A phenylalanine sits in a short loop between two helices of the target, an RGS domain-containing protein from Spongospora subterranea. Around it lie both greasy and charged side chains, and facing it is a 63-residue minibinder.

The target: MYKLGKGGQASATNDTKQHELERFLRTEKGFAAFKAHLMKEFSVENLLFWSDVQKFKASCTGDSQMTSSTLQIANDIYHKYLAEEAPLEVNLPSELIKQFRQEIFVLSLDGSTINSNTFDKAAFQILELMKVDSLKRFLLTNPPSWSEFQEENSDRPISIR

The starting binder: MLRMLRRRFWRRVRSREDRERYGPIYDIILELEDSGDPEAYELALELWELAGRIYYRRVLREQ

Folding the sequences together gives this model.
């Protein structure tokens, strides 16, 4: 994982850190444990948003054609997390949230402003927020789910390359 | 931690009905926090956890 001075290794180190939380959250135990942690912190909407974006992307076919059901999923995400007064409103930079409210979901009469990448930047921002804030406190509790996750991934190359 | 939880709580609990529903437990939590007793502080954290689970169960159900 960590490298000693190679540019490609620095890039791989950053990718590995970003992927580590994502991989943890894709495990059943990891998702459940982190969800419980975020509920205690009144911030579980961050994880739910990220998860719903992953489901939306999975519902998009390889043809990139938006079906009515996929558009419905995108609209549900918008109204749950991004719209003004959304019941599970997530905290995003004002510039990004304005794009959703004033451009992408205002002009979507036929879904022309919506594609499989519509939420990618927002999901990335929310994942980074969870990494720098909630994950740090989660790890201080020495959660068994995290230890088990790291054991299962111990055969992944890190510093020995 | 408790300051962050208070900020997040009041961001979510905006309607008059919700404020009436959760206001009394918030007052109890504040008294526990202000006592300076470590056991009271642990109880305040547990009450925050319970309040969060109940709140999100209702909000997620109403979607």
């Amino acid at each position: 994982m960590y490298k000693l001075g190679k540019g490609g290794q620095a890039s791989a180190t950053n990718d590995t850190k970003q992927h580590e939380l994502e991989r943890f959250l894709r495990t059943e135990k990891g998702f459940a444990a982190f969800k419980a942690h975020l509920m205690k912190e009144f911030s579980v909407e961050n994880l739910l948003f990220w998860s719903d974006v992953q489901k939306f992307k999975a519902s998009c076919t390889g043809d990139s054609q938006m079906t009515s059901s996929t558009l419905q999923i995108a609209n549900d995400i918008y109204h749950k997390y991004l719209a003004e007064e959304a019941p599970l409103e997530v905290n995003l930079p004002s510039e990004l949230i304005k794009q959703f409210r004033q451009e992408i979901f205002v002009l979507s009469l036929d879904g022309s402003t919506i594609n499989s990448n519509t939420f990618d930047k927002a999901a990335f921002q929310i994942l980074e927020l969870m990494k720098v804030d909630s994950l740090k406190r989660f790890l201080l509790t020495n959660p068994p789910s995290w230890s088990e996750f790291q054991e299962e991934n111990s055969d992944r190359p890190i510093s020995i390359r | 931690m408790l300051r962050m939880l208070r900020r997040r709580f009041w961001r979510r609990v905006r309607s008059r009905e919700d404020r009436e529903r959760y206001g009394p437990i918030y007052d109890i939590i504040l008294e526990l926090e202000d006592s300076g007793d470590p056991e009271a502080y642990e109880l305040a954290l547990e009450l925050w956890e319970l309040a969060g689970r109940i709140y999100y169960r209702r909000v997620l159900r109403e979607q």

That phenylalanine is the target's F42, and the binder approaches it with helices 1 and 3. Each mutant is compared with the reference, the best design so far. Every structure and outcome here is a computational prediction, not a measurement.

We begin with R53->V/R57->E in helix 3, where R53 rests against the target's M39 and R57 has no steady partner. Is this mutant predicted to outperform the reference? Yes, and it becomes the reference. V53 grazes the target's M39 and K40, E57 grazes M39, and the binder's R12 settles against the target's E45. Shedding positive charge near K40 may help, but we cannot credit either edit alone.

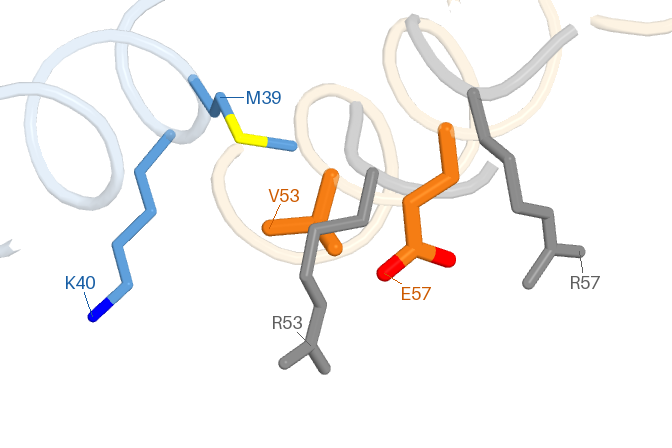
R53->V/R57->E beside the target's M39 and K40, with old side chains gray, new ones orange and target residues blue. In every panel, a dashed line is a polar contact in that particular model; the text follows the consensus of the predictions, so the two can differ.

Now take W48->Y, in helix 3, where the tryptophan leans on the target's F42. Would the binder be expected to bind better or worse? Better, so we carry Y48 forward. The tyrosine only brushes the target's K40 and F42. Lighter contact does not obviously explain a gain, though the smaller ring may be easier to accommodate.

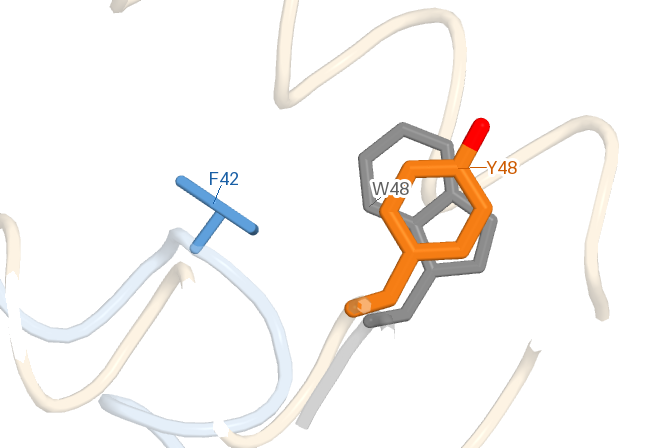
W48->Y with the target's F42.

Consider Y56->N. This helix 3 tyrosine lies against the target's M39, F42, V44 and L88, and hydrogen bonds to E45 and the backbone of F42 and S43. Which should bind more strongly, mutant or reference? The reference, by far. The mutant cannot be placed reliably on the target. Asparagine can hydrogen bond, but probably lacks the reach and the broad nonpolar face that this patch needs.

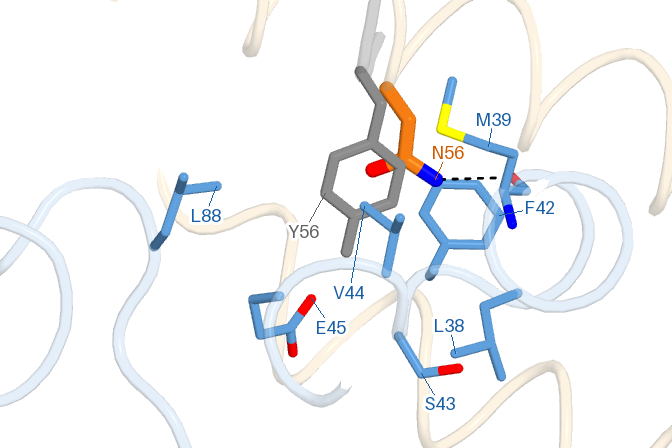
Y56->N among the target's L38, M39, F42, S43, V44, E45 and L88.

In helix 1, R8 forms salt bridges with the target's E41 and D133, hydrogen bonds to S43 and the E41 backbone, and touches F42, with the like-charged R137 nearby. What is your call on R8->E: keep, cut or indifferent? Cut; predicted binding worsens sharply. No dependable arrangement of the complex emerges, plausibly because E41 and D133 repel the new carboxylate.

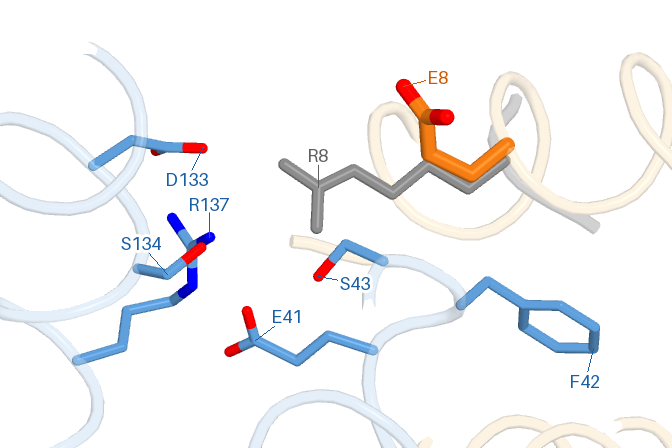
R8->E with the target's E41, F42, S43, D133, S134 and R137.

Next comes M4->L/E57->Q. M4, in helix 1, lies against the target's R137, while E57 skims M39. Does the prediction put this mutant ahead? No, it underperforms, and we drop both edits. L4 has no lasting contact, and Q57 still skims M39. Branched leucine may lack methionine's reach, but the loss of charge at 57 could equally be responsible.

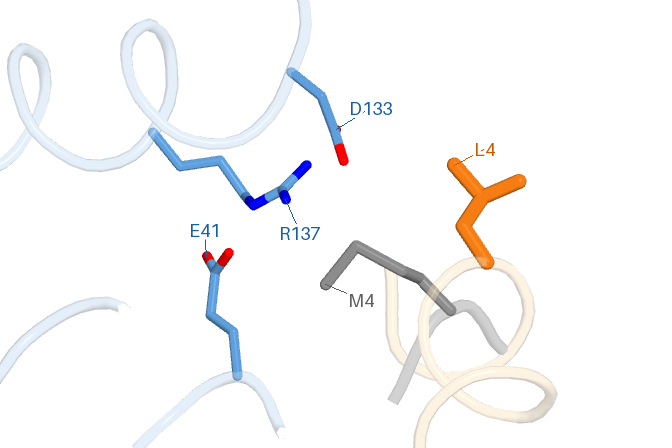
M4->L near the target's E41, D133 and R137.

What about A51->I, in helix 3, where the alanine already touches the target's F42: better or worse? Better, by prediction, and I51 joins the reference. Isoleucine keeps that contact, while the binder's Y55 loses its own with F42. A larger aliphatic side chain probably fills the space beside the ring more snugly.

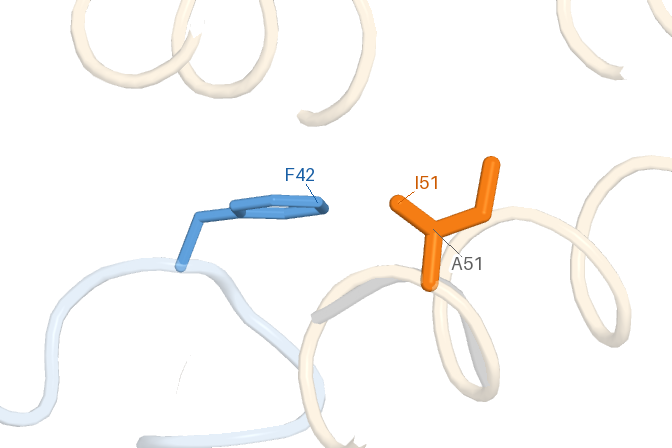
A51->I against the target's F42.

Return to R8, with its hydrogen bonds, its contact with the target's F42 and its salt bridges to E41 and D133. How does R8->Q rank against the reference in predicted binding? They look equivalent, so R8 stays. Glutamine retains only the F42 contact, and the binder's L60 picks up the target's L88. The salt bridges seem dispensable, perhaps because the nearby R137 offsets their benefit. That suggests glutamate suffered mainly from its own charge.

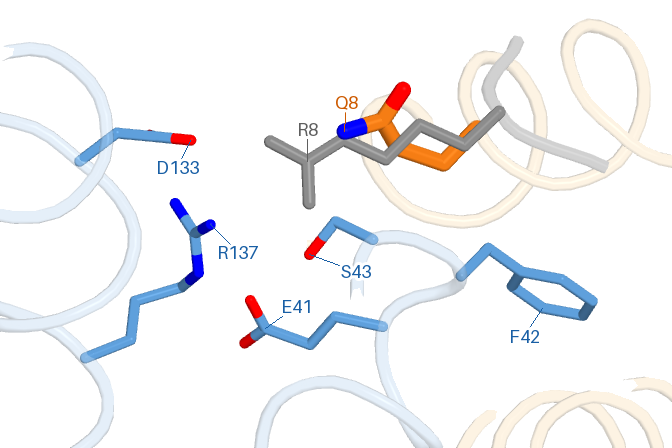
R8->Q with the target's E41, F42, S43, D133 and R137.

Y48 is still just brushing the target's K40 and F42. With I51 now in place, do we keep Y48->W, cut it, or shrug? Cut; computed binding worsens. Tryptophan presses on F42, and the binder's Y55 regains its contact there. Closer contact, then, need not mean a better fit.

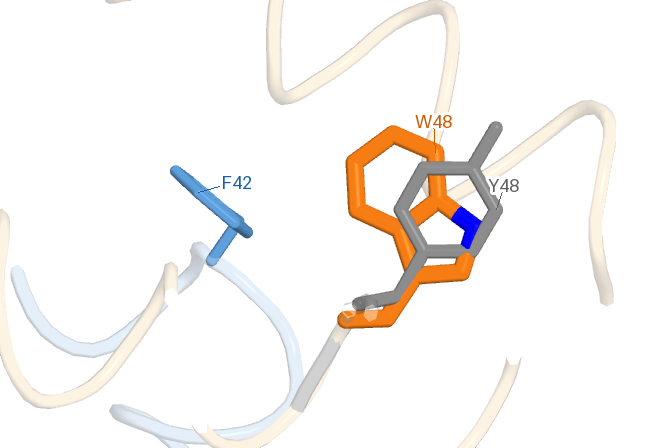
Y48->W beside the target's F42.

Try R12->Y, in helix 1. The arginine lies along the target's F42 and E45, forms a salt bridge with E45 and hydrogen bonds to the E89 backbone. Should the mutant outperform the reference? No, it is predicted to fall far behind. Tyrosine still touches F42 and E45, and hydrogen bonds to E45 and the F42 backbone, but the salt bridge and the E89 bond are gone. A rigid, neutral ring seems a poor substitute for a flexible cation here.

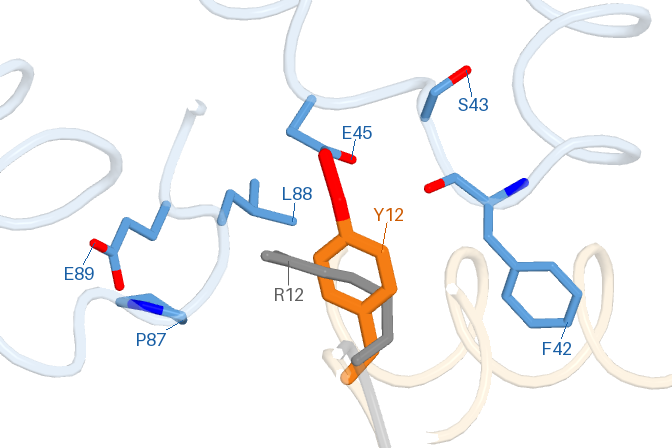
R12->Y with the target's F42, S43, E45, P87, L88 and E89.

Just past helix 1, the binder's loop residue R14 makes a salt bridge with the target's E89. Would you expect better or worse binding after R14->W? Much worse, apparently, and the modelled complex becomes uncertain. Tryptophan cannot pair with the glutamate, and its bulk may also disturb the loop.

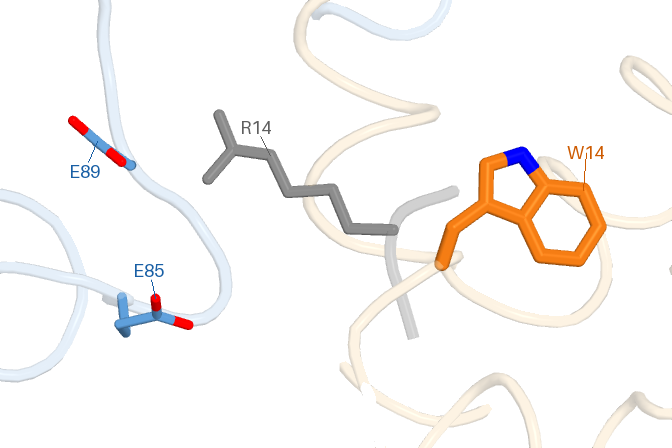
R14->W near the target's E85 and E89.

Now rank R12->K, recalling that the arginine touches the target's F42, pairs with E45 and reaches the E89 backbone. Which design is predicted to bind more strongly? The mutant appears stronger and becomes the reference. Lysine keeps the F42 contact and the E45 salt bridge but gives up the E89 bond, and the binder's R8 loses its bond to the target's S43. Alongside the tyrosine result, this suggests that the charge matters and that a slimmer side chain delivers it more comfortably.

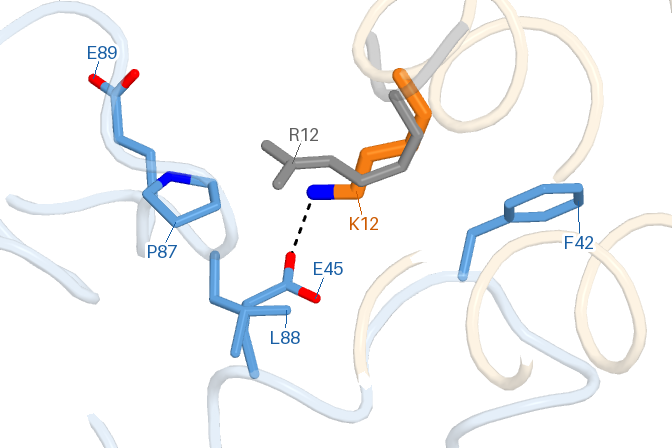
R12->K with the target's F42, E45, P87, L88 and E89.

Here is a pair, M1->Y/G52->Y. M1, at the binder's tip, touches the target's R137, and G52 in helix 3 lies just within reach of M39 and F42. Keep, cut or indifferent? Cut; predicted binding drops steeply, with no trustworthy placement of the binder. A ring where glycine faces the target could well clash, but the edit at position 1 may share the blame.

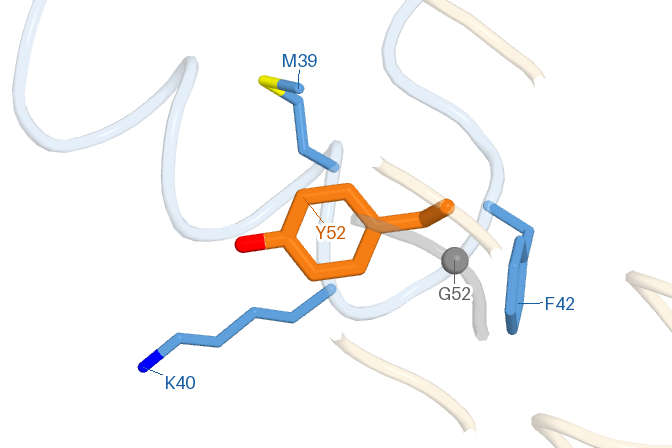
G52->Y beside the target's M39, K40 and F42.

In the reference with K12, Y48 now sits against the target's F42. Does Y48->W outperform it in this setting? No, it is predicted to underperform by a wide margin. W48 also contacts F42, and the binder's K12 gains a hydrogen bond to the F42 backbone, but V53 loses the target's M39. The larger ring may be nudging helix 3 out of position.

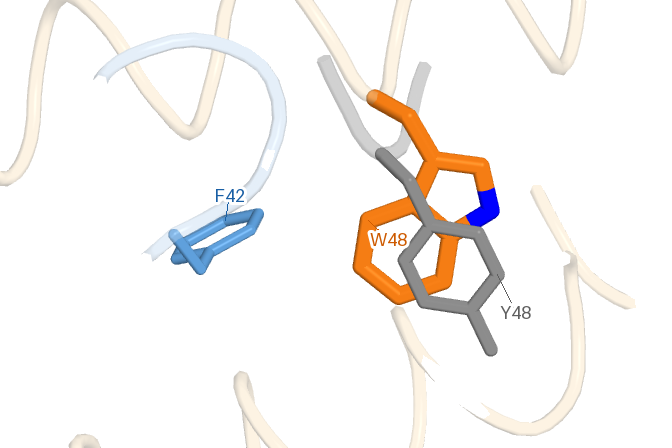
Y48->W, in the design carrying K12, with the target's F42.

L5, in helix 1, rests on the target's E41. Would L5->Y make predicted binding better or worse? Neither, it should be similar, and L5 remains. Tyrosine keeps E41 and reaches F42 as well, so there appears to be room here but little reward for filling it.

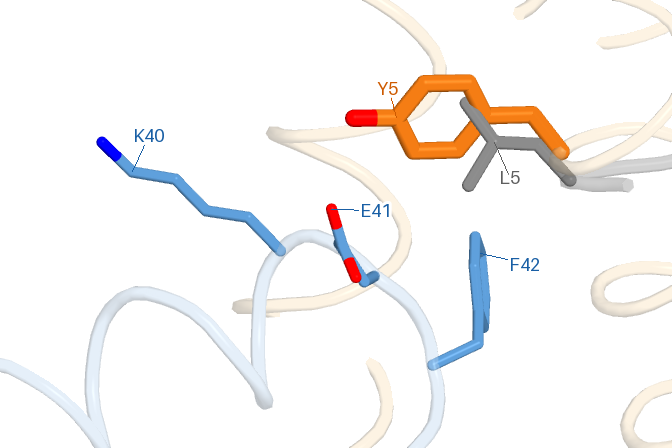
L5->Y with the target's K40, E41 and F42.

Also in helix 1, R11 makes only glancing contact with the target's N91. Which comes out stronger in the prediction, R11->G or the reference? Neither; they look equivalent, and we retain R11. Glycine has no steady partner, while the binder's M4 gains contact with the target's E41. The arginine probably contributes little at this edge of the site.

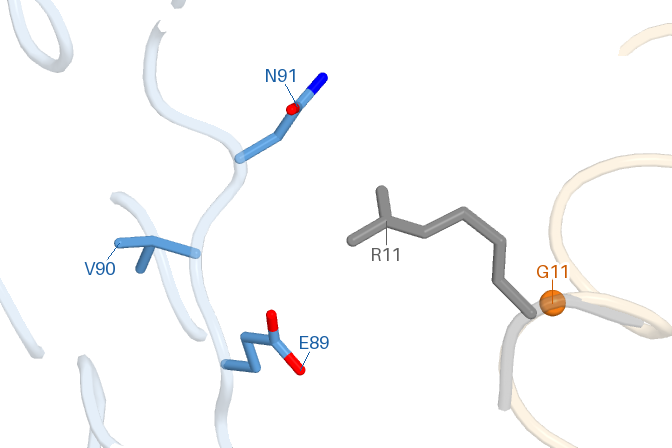
R11->G near the target's E89, V90 and N91.

What is your call on Y48->D, replacing the ring that sits against the target's F42? Cut; computed binding is far weaker, and the binder finds no convincing position. Aspartate trades an aromatic face for a small charged group, likely a poor neighbor for phenylalanine. Tyrosine seems to supply enough ring without tryptophan's bulk.

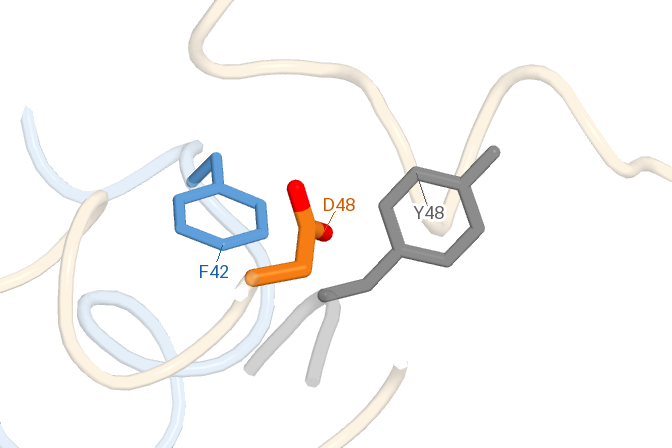
Y48->D beside the target's F42.

Take I54->A, at a helix 3 position with no steady target contact. Is the mutant expected to outperform the reference? No, they perform alike, so I54 stays. Alanine makes no steady contact either, though the binder's M4 again picks up the target's E41. This side chain seems to lie outside the interface.

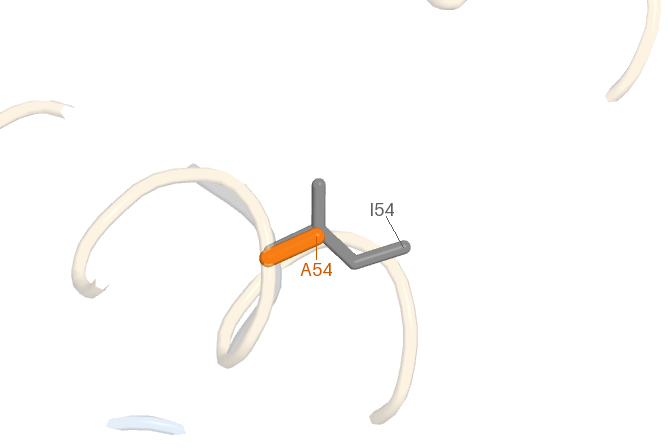
I54->A, with no target residue close enough to be drawn.

The best design overall therefore carries R12->K/W48->Y/A51->I/R53->V/R57->E. It is predicted to bind far better than the start, and its interface is modelled with confidence.

Its sequence: MLRMLRRRFWRKVRSREDRERYGPIYDIILELEDSGDPEAYELALELYELIGVIYYERVLREQ

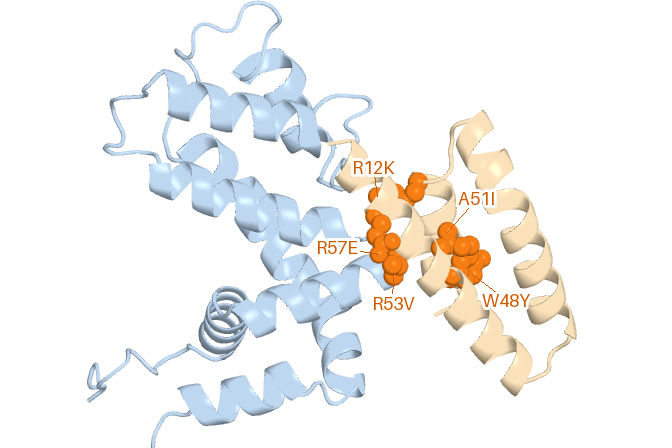
The whole final complex, with the target pale blue, the binder pale orange and the side chains that differ from the start as orange spheres.

So what does this target want? The predictions favor a close-fitting surround for its F42, supplied by the binder's R8, F9, K12, Y48, I51 and Y56. Among the residues tried, they prefer tyrosine at 48, isoleucine at 51, and tyrosine at 56, where a ring can cover the nonpolar patch and still hydrogen bond. Alongside, the binder's V53 meets the target's M39, and V59 and L60 meet L88, though the evidence for V53 and E57 comes from editing them together.

Against the target's acidic residues, the predictions favor positive charge on the binder: lysine at 12 for E45, and arginine at 14 for E89. Position 8 accepts arginine or neutral glutamine, and positions 5, 11 and 54 tolerate the edits tried. What the predictions warn against is an acid at 8 or 48, tryptophan at 48, the aromatics tried at 12 and 14, asparagine at 56 and, less certainly, bulk at 52.